The target is quinol monooxygenase YgiN from Roseateles.

Target sequence: MSEPAEVELYVYYKLAGAQRQAALAAFAAACQGLSEPRPRLLLRQDEDPATALETWMEIHTGPRAEQTEAALATALAPFVQGGQRHIERFVPLSPLTSA

Starting nanobody, numbered sequentially along the chain: QVQLQESGGGLVQAGGSLRLSCTTSGFTSDSYIMSWFRQAPGEEREFVGAIDGRDGKTDYADSVKGRFTISRDNAKNTFYLQMNSLKTEDTAVYYCARVDFYENGDWELVWGQGTQVTVSS

A model of the two together, with the target as the first chain:
Amino acid sequence: MSEPAEVELYVYYKLAGAQRQAALAAFAAACQGLSEPRPRLLLRQDEDPATALETWMEIHTGPRAEQTEAALATALAPFVQGGQRHIERFVPLSPLTSA
Amino acid sequence: QVQLQESGGGLVQAGGSLRLSCTTSGFTSDSYIMSWFRQAPGEEREFVGAIDGRDGKTDYADSVKGRFTISRDNAKNTFYLQMNSLKTEDTAVYYCARVDFYENGDWELVWGQGTQVTVSS
């Protein structure tokens, strides 16, 4: 059996801290009923608090990562500053093997 | 076992008030958001408001701002939704929901069963 590709999506954007509670609720509700694995959600810690902005990172894995990301893009659109979601794709860095 | 149970729904005339309760049990995280959502027949579930479990900051949907208030009683593990100046369009099943956040970036969402609110003209 071949294994599926292990592409991970790292998605980040800014939002107003005043809307954090509504945005978290929307994020979690949009993930209801989606297949595992569910995306991880992280907060950037070195943000300048004077901006009143937060930067969130979503980490999507598994074969349905793109579908889950699309659902969250829709659900979080009212909160994302400038409508800008930045998406970067990574794969695990595999060690070289000798033949 | 974690659980959420809503109560306090019922029939109320437009302009009236109603308070919903959401009793929680089995939760161990201090990093969480408690939320209220509502769903009218034939509609999608709509965000109503939320409260941060750490600092108590709240946020509300525009359609309920100034009319609805979320509060908590930590001794009773209970969250409240105070609904004032009710309108017929507030008729819906109201759900409480809790999302817990963990250090590794994981999170878990739990929903209550819902309580019906009917606002008559």

All structures and binding outcomes here are computed predictions, and none has been measured in the laboratory.

## Step 1: positions 52, 105 and 106

The binder takes p.Asp52Thr in CDR2, with p.Gly105Tyr and p.Asp106Pro in CDR3. Originally, Asp52 forms a salt bridge with target Arg20, Gly105 shares a backbone hydrogen bond with target Leu41, and Asp106 grazes target Arg40.

With these swaps, the binder is predicted to bind less avidly, so the starting design remains the baseline. The variant cannot be placed reliably, and its contacts offer no explanation.

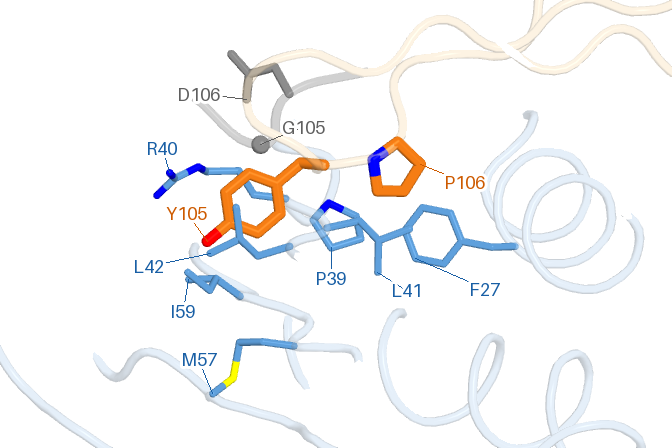
Swaps p.Gly105Tyr and p.Asp106Pro are overlaid on the earlier pose, with old side chains gray, new ones orange, and target residues, including Arg40, Leu41 and Leu42, blue. Each close-up shows one of several predicted models, with close polar atoms joined by dashes; a bond that most other predictions lack is treated as absent in the text.

## Step 2: position 108

The swap p.Glu108Asp shortens an acidic CDR3 side chain that only brushes target Arg38.

With it in place, the binder appears to match the baseline in predicted binding, and the swap is not kept. Asp108 makes no consistent contact, suggesting that the original touch contributes little.

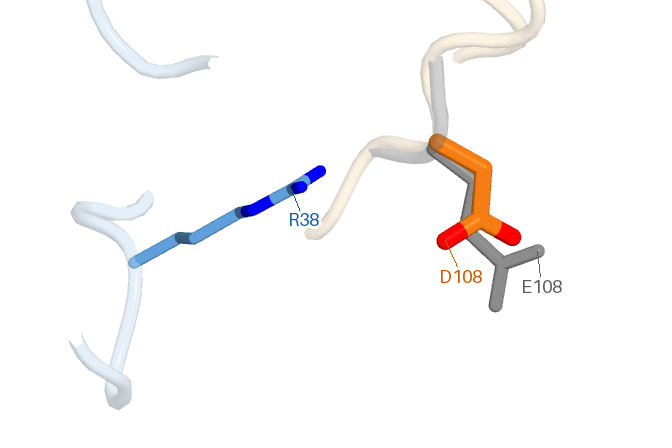
Swap p.Glu108Asp is shown beside target Arg38.

## Step 3: positions 33 and 59

This step pairs p.Ile33Val in CDR1 with p.Asp59Asn in CDR2. Ile33 rests against target Gln21 and Leu24, while Asp59 skims target Ala18, Gln19, Gln21 and Ala22.

The variant is predicted to perform better than the baseline and replaces it. Val33 keeps both contacts. Asn59 hydrogen-bonds to the target backbone at Ala18, Gln21 and Ala22, and packs against Gln19, Gln21 and Ala22. An amide can donate hydrogen bonds where a carboxylate cannot, a plausible source of the gain, though neither swap is tested alone.

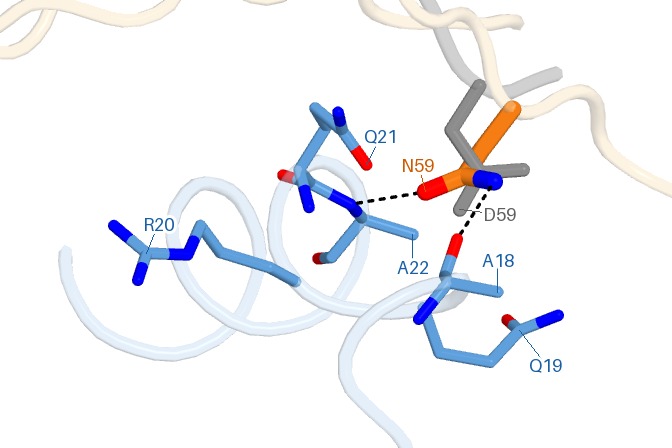
Swap p.Asp59Asn is shown with target Ala18 through Ala22.

## Step 4: positions 33, 52 and 108

The swaps are p.Val33Ala, p.Asp52Glu and p.Glu108Asp. In the current baseline, Val33 contacts target Gln21 and Leu24, Asp52 lies against target Gln21, and Glu108 forms a salt bridge with target Arg38.

This variant is expected to bind far less avidly than the baseline and is dropped. No dependable pose emerges. Lost packing at 33 or the longer acid at 52 could be responsible.

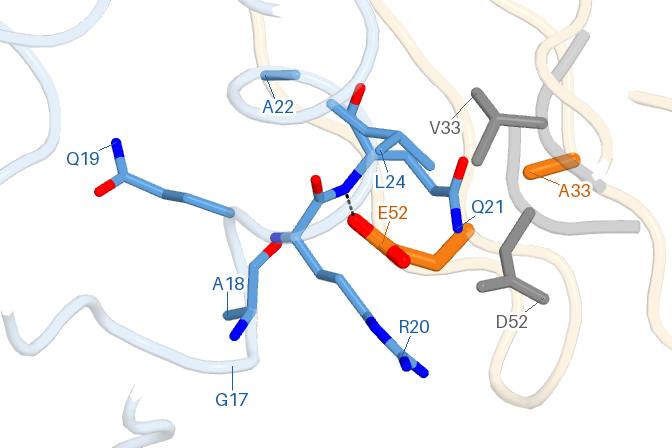
Swaps p.Asp52Glu and p.Val33Ala appear near target Arg20, Gln21 and Leu24.

## Step 5: positions 55, 59 and 107

Here p.Asp55Arg joins p.Asn59Asp and p.Trp107Leu. Asp55 hardly reaches target Gln21, and Asn59 bonds to the nearby target backbone. Trp107, in CDR3, lies against target Phe27, Ala28, Cys31 and Arg38, with hydrogen bonds to Arg38 and the Pro39 backbone.

The prediction against the baseline: much weaker, so nothing carries forward. The binder's placement becomes uncertain, perhaps because two well-connected residues change at once.

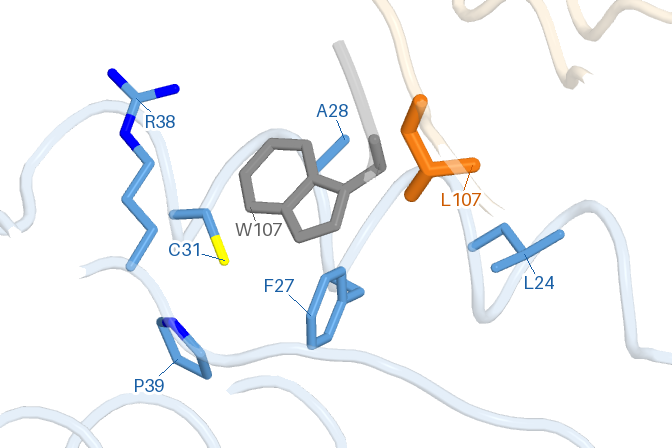
Swap p.Trp107Leu is shown among target Phe27, Ala28, Cys31, Arg38 and Pro39.

## Step 6: positions 33 and 106

The pair is p.Val33Ala and p.Asp106Pro. Val33 sits on Gln21 and Leu24 of the target helix, and Asp106 lightly touches target Arg40.

Swap these in and the binder ends up much weaker in the prediction, leaving the baseline unchanged. There is no trustworthy pose. Alanine may be too small to pack on the helix, or proline may distort CDR3.

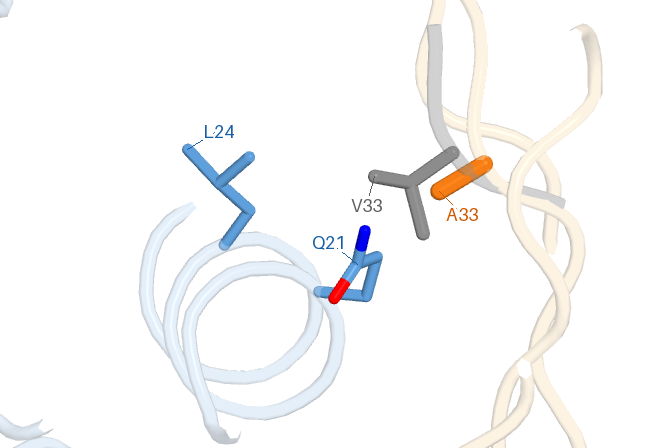
Swap p.Val33Ala appears beside target Gln21 and Leu24.

## Step 7: position 105

The swap p.Gly105Ala adds a methyl group where the binder's backbone pairs with that of Leu41, in a target strand.

With p.Gly105Ala, the binder is predicted to bind less avidly than the baseline, and glycine stays. Modelled Ala105 keeps the hydrogen bond and adds packing against target Arg40 and Leu42, so the contacts alone do not explain the loss. The loop may need glycine's backbone freedom or its close approach to the strand.

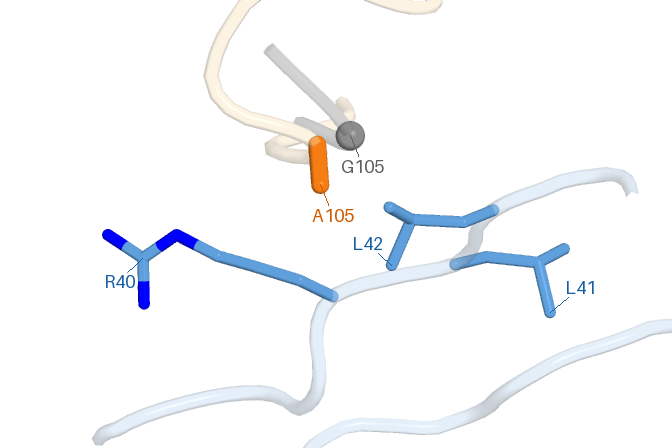
Swap p.Gly105Ala is shown with target Arg40, Leu41 and Leu42.

## Step 8: positions 59 and 107

This step combines p.Asn59Gln and p.Trp107Ile. Asn59 bonds to backbone at the start of the target helix, and Trp107 spans target Phe27, Ala28, Cys31, Arg38 and Pro39.

With both in place, the modelled binder appears to underperform the baseline, which stands. Its pose is unresolved. Glutamine may hold the amide too far out, and isoleucine lacks the indole's broad face and hydrogen-bond donor, but the effects cannot be separated.

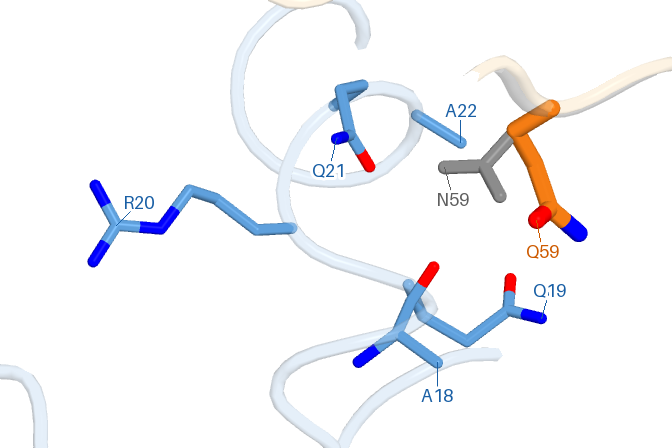
Swap p.Asn59Gln is overlaid on the earlier pose near target Ala18 through Ala22.

## Step 9: positions 51, 59 and 105

The swaps are p.Ile51Leu, p.Asn59Glu and p.Gly105Pro. Ile51, in CDR2, grazes target Gln21, while Asn59 and Gly105 bond to target backbone around Gln21 and at Leu41, respectively.

Against the target, this variant is predicted to perform far worse than the baseline and is discarded. No reliable complex is available. Proline has no backbone NH and glutamate no side-chain donor, so either bonding site could suffer.

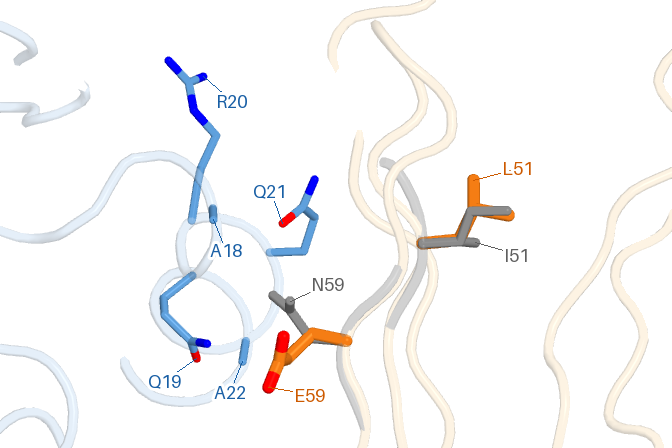
Swaps p.Asn59Glu and p.Ile51Leu are overlaid on the earlier pose beside target Ala18 through Ala22.

## Step 10: positions 50, 105 and 106

The binder receives p.Ala50Lys, p.Gly105Arg and p.Asp106Ser. Ala50, in CDR2, rests on target Gln21, Gly105 pairs with target Leu41, and Asp106 brushes target Arg40.

The variant is expected to bind much less avidly than the baseline and is set aside. It has no convincing pose. Long, charged side chains may not fit where two very small residues meet the target.

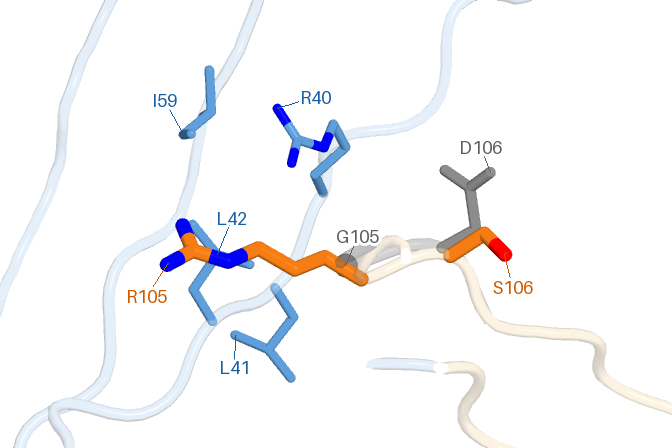
Swaps p.Gly105Arg and p.Asp106Ser are overlaid on the earlier pose near target Arg40, Leu41, Leu42 and Ile59.

## Step 11: positions 57, 99 and 108

This step makes p.Lys57Ala in CDR2, with p.Val99Ile and p.Glu108Asp in CDR3. Lys57 skims target Gln21, Val99 packs against target Ala28, and Glu108 pairs with the charge of target Arg38.

The prediction against the baseline: stronger, and all three carry forward. Each new residue keeps its predecessor's contact, while binder Val33 eases away from target Gln21. Isoleucine might fill the space over the helix better, but the contacts do not explain the gain or single out a swap.

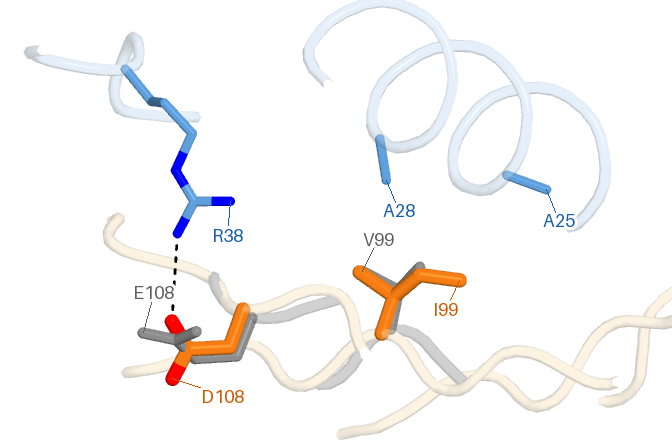
Swaps p.Val99Ile and p.Glu108Asp appear with target Ala25, Ala28 and Arg38.

## Step 12: position 55

The swap p.Asp55Ser changes a CDR2 residue that now has no consistent target contact.

Swap in serine and the binder ends up stronger in the prediction, becoming the baseline. Ser55 has no lasting contact either, so any effect is presumably indirect, through loop shape or charge.

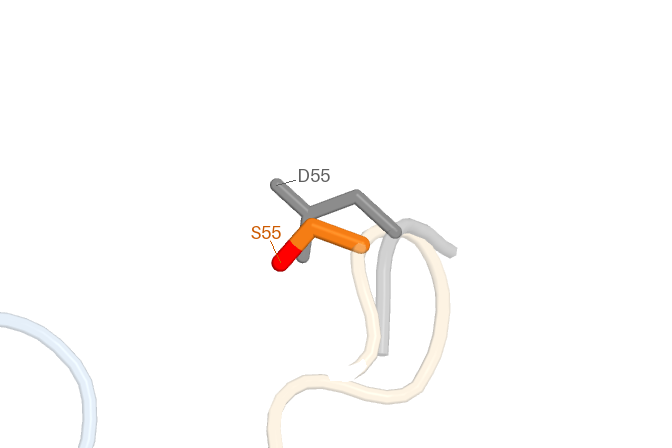
Swap p.Asp55Ser is shown with no target residue near enough to draw.

## Step 13: positions 57 and 59

The pair is p.Ala57Ser and p.Asn59Asp. Ala57 just reaches target Gln21, while Asn59 bonds to the backbone of target Ala18, Gln21 and Ala22.

With these swaps, the modelled binder may well bind far less avidly, and the baseline holds. Ser57 stays marginal, whereas Asp59 retains only the bond to target Ala22 and loses its packing. That points to the missing amide, although serine could contribute.

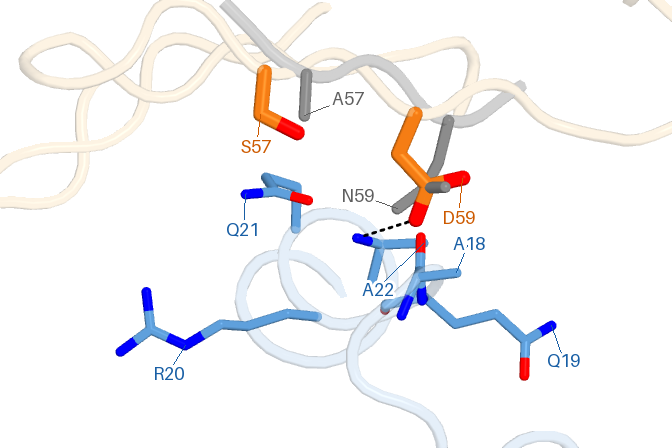
Swaps p.Asn59Asp and p.Ala57Ser are shown with target Ala18 through Ala22.

## Step 14: position 105

The lone swap p.Gly105Glu puts an acid at the binder's backbone link to target Leu41.

With it in place, the binder appears to fall far below the baseline in predicted binding, so glycine remains. No credible pose results. Since even alanine does worse here, crowding or backbone strain seems likelier than charge alone.

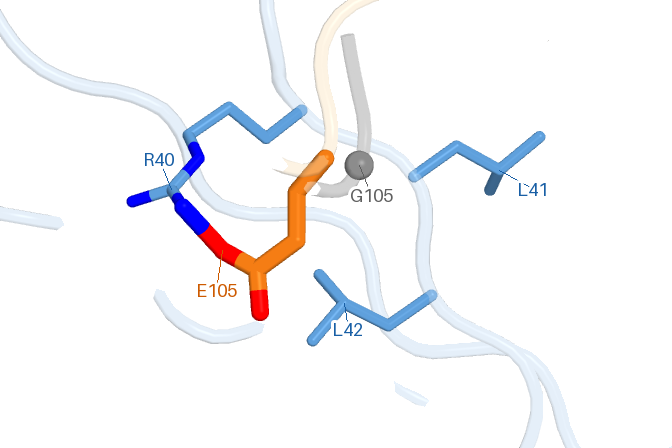
Swap p.Gly105Glu appears beside target Arg40, Leu41 and Leu42.

## Step 15: position 107

The swap p.Trp107Asp replaces the ring lying between target helix residues Phe27, Ala28 and Cys31 and target loop residues Arg38 and Pro39.

The variant is predicted to perform far worse than the baseline and is not kept. It cannot be positioned with confidence. A small, charged side chain probably cannot cover this largely nonpolar patch or replace the indole's hydrogen bonding.

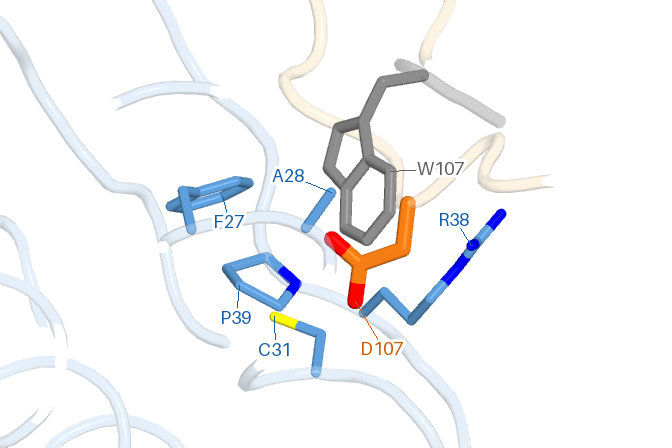
Swap p.Trp107Asp is overlaid on the earlier pose among target Phe27, Ala28, Cys31, Arg38 and Pro39.

## Step 16: position 52

The swap p.Asp52Ala changes a residue that, in this baseline, forms a salt bridge with target Arg20.

The variant is expected to bind less avidly than the baseline, so aspartate stays. Ala52 packs against target Gln21 but cannot pair with the arginine, which suggests that the negative charge is useful.

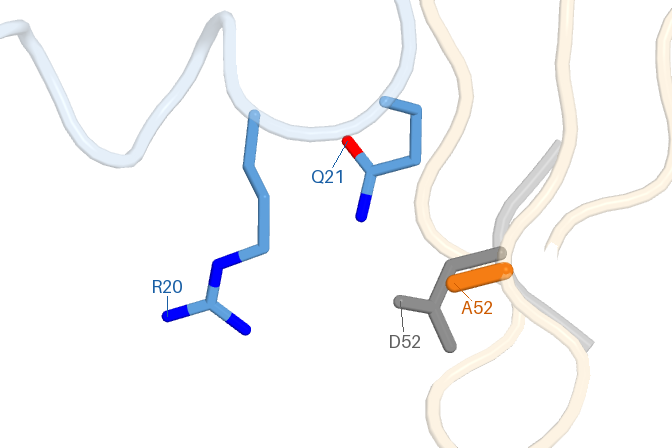
Swap p.Asp52Ala is shown with target Arg20 and Gln21.

## Step 17: positions 33, 57 and 59

Here p.Val33Ile accompanies p.Ala57Ser and p.Asn59Asp. Val33 now only brushes target Gln21 and Leu24, Ala57 grazes target Gln21, and Asn59 holds its bonds to the target backbone.

The prediction against the baseline: much weaker, and none is adopted. Ile33 packs against target Leu24 and Ala25, but Asp59 again bonds only to target Ala22. The added packing apparently cannot offset the CDR2 swaps.

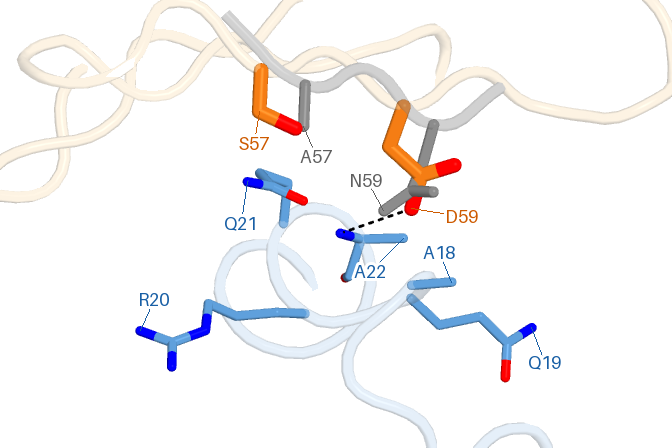
Swaps p.Asn59Asp and p.Ala57Ser appear near target Ala18 through Ala22.

## Step 18: position 101

The swap p.Phe101Leu trades a CDR3 ring resting on target Leu24 for a smaller, aliphatic side chain.

Swap in leucine and the binder ends up stronger by prediction, making this the baseline. Leu101 keeps the contact, and binder Ile99 now reaches target Leu24 too. The smaller residue may let both settle more closely on the helix.

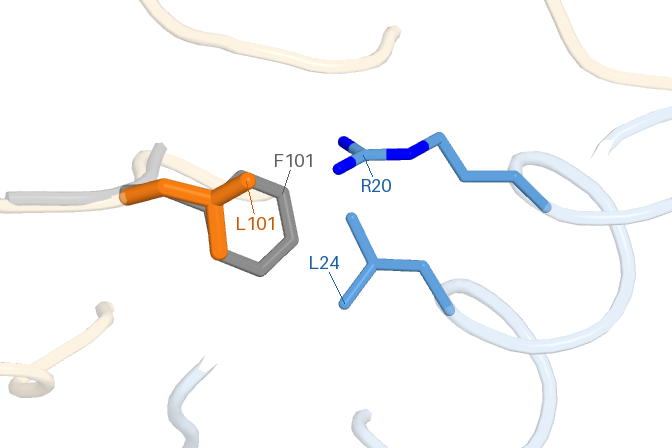
Swap p.Phe101Leu is shown beside target Arg20 and Leu24.

## Step 19: position 99

The swap p.Ile99Trp enlarges a side chain that lies against target Leu24 and Ala28.

With p.Ile99Trp, the modelled binder may well bind far less avidly, and isoleucine is retained. No secure pose is found. Valine and isoleucine both fit here, so tryptophan probably exceeds the available space.

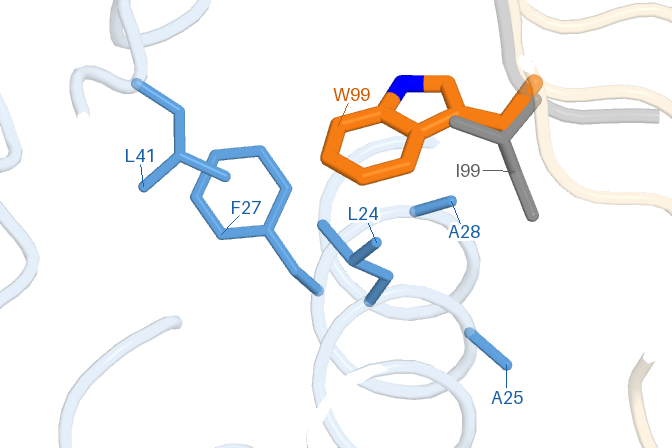
Swap p.Ile99Trp appears among target Leu24, Ala25, Phe27, Ala28 and Leu41.

## The resulting design

The best design is the baseline from step 18, predicted to bind far better than the start. It carries p.Ile33Val, p.Asp55Ser, p.Lys57Ala, p.Asp59Asn, p.Val99Ile, p.Phe101Leu and p.Glu108Asp, and its interface is modelled with confidence.

Final sequence: QVQLQESGGGLVQAGGSLRLSCTTSGFTSDSYVMSWFRQAPGEEREFVGAIDGRSGATNYADSVKGRFTISRDNAKNTFYLQMNSLKTEDTAVYYCARIDLYENGDWDLVWGQGTQVTVSS

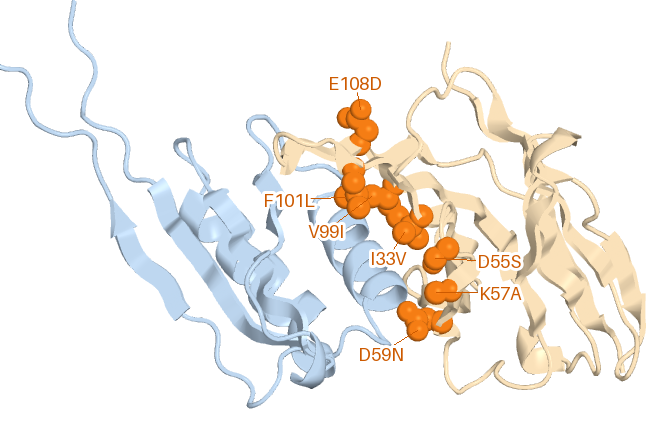
The whole final complex shows the target in pale blue and the binder in pale orange, with side chains that differ from the start as orange spheres.

## What this target wants

The predictions favor a binder that covers the target helix from Arg20 to Cys31 and hydrogen-bonds to backbone at its start and along the nearby strand. On the binder, that means asparagine at 59 for the start of the helix, glycine at 105 against target Leu41, and tryptophan at 107 between the helix and target Arg38 and Pro39. Single swaps support the choices at 105 and 107, while the case for Asn59 rests on contacts and combined swaps.

Over target Leu24 and Ala28, they favor medium-sized aliphatic side chains, represented by binder Val33, Ile99 and Leu101, though only the leucine's benefit is isolated. Acids suit binder positions 52 and 108. Asp108 pairs with target Arg38, and Asp52 pairs with target Arg20 in some models but rests on target Gln21 in the final one. Serine is preferred to aspartate at binder position 55, for no evident contact reason.

Binder Phe37, Phe47 and Leu109 also cover alanines of the target helix, while Asn104 and Trp111 hydrogen-bond to target Arg40 and Gln32, respectively. None of these is varied, so their tolerance is unknown.

The predictions argue against adding a side chain at binder position 105, replacing Trp107 with something small, putting a bulky ring at 99 or removing the acid at 52. On evidence from combined swaps only, they also disfavor an acid at 59, alanine at 33, lysine in place of Ala50 and proline at 106.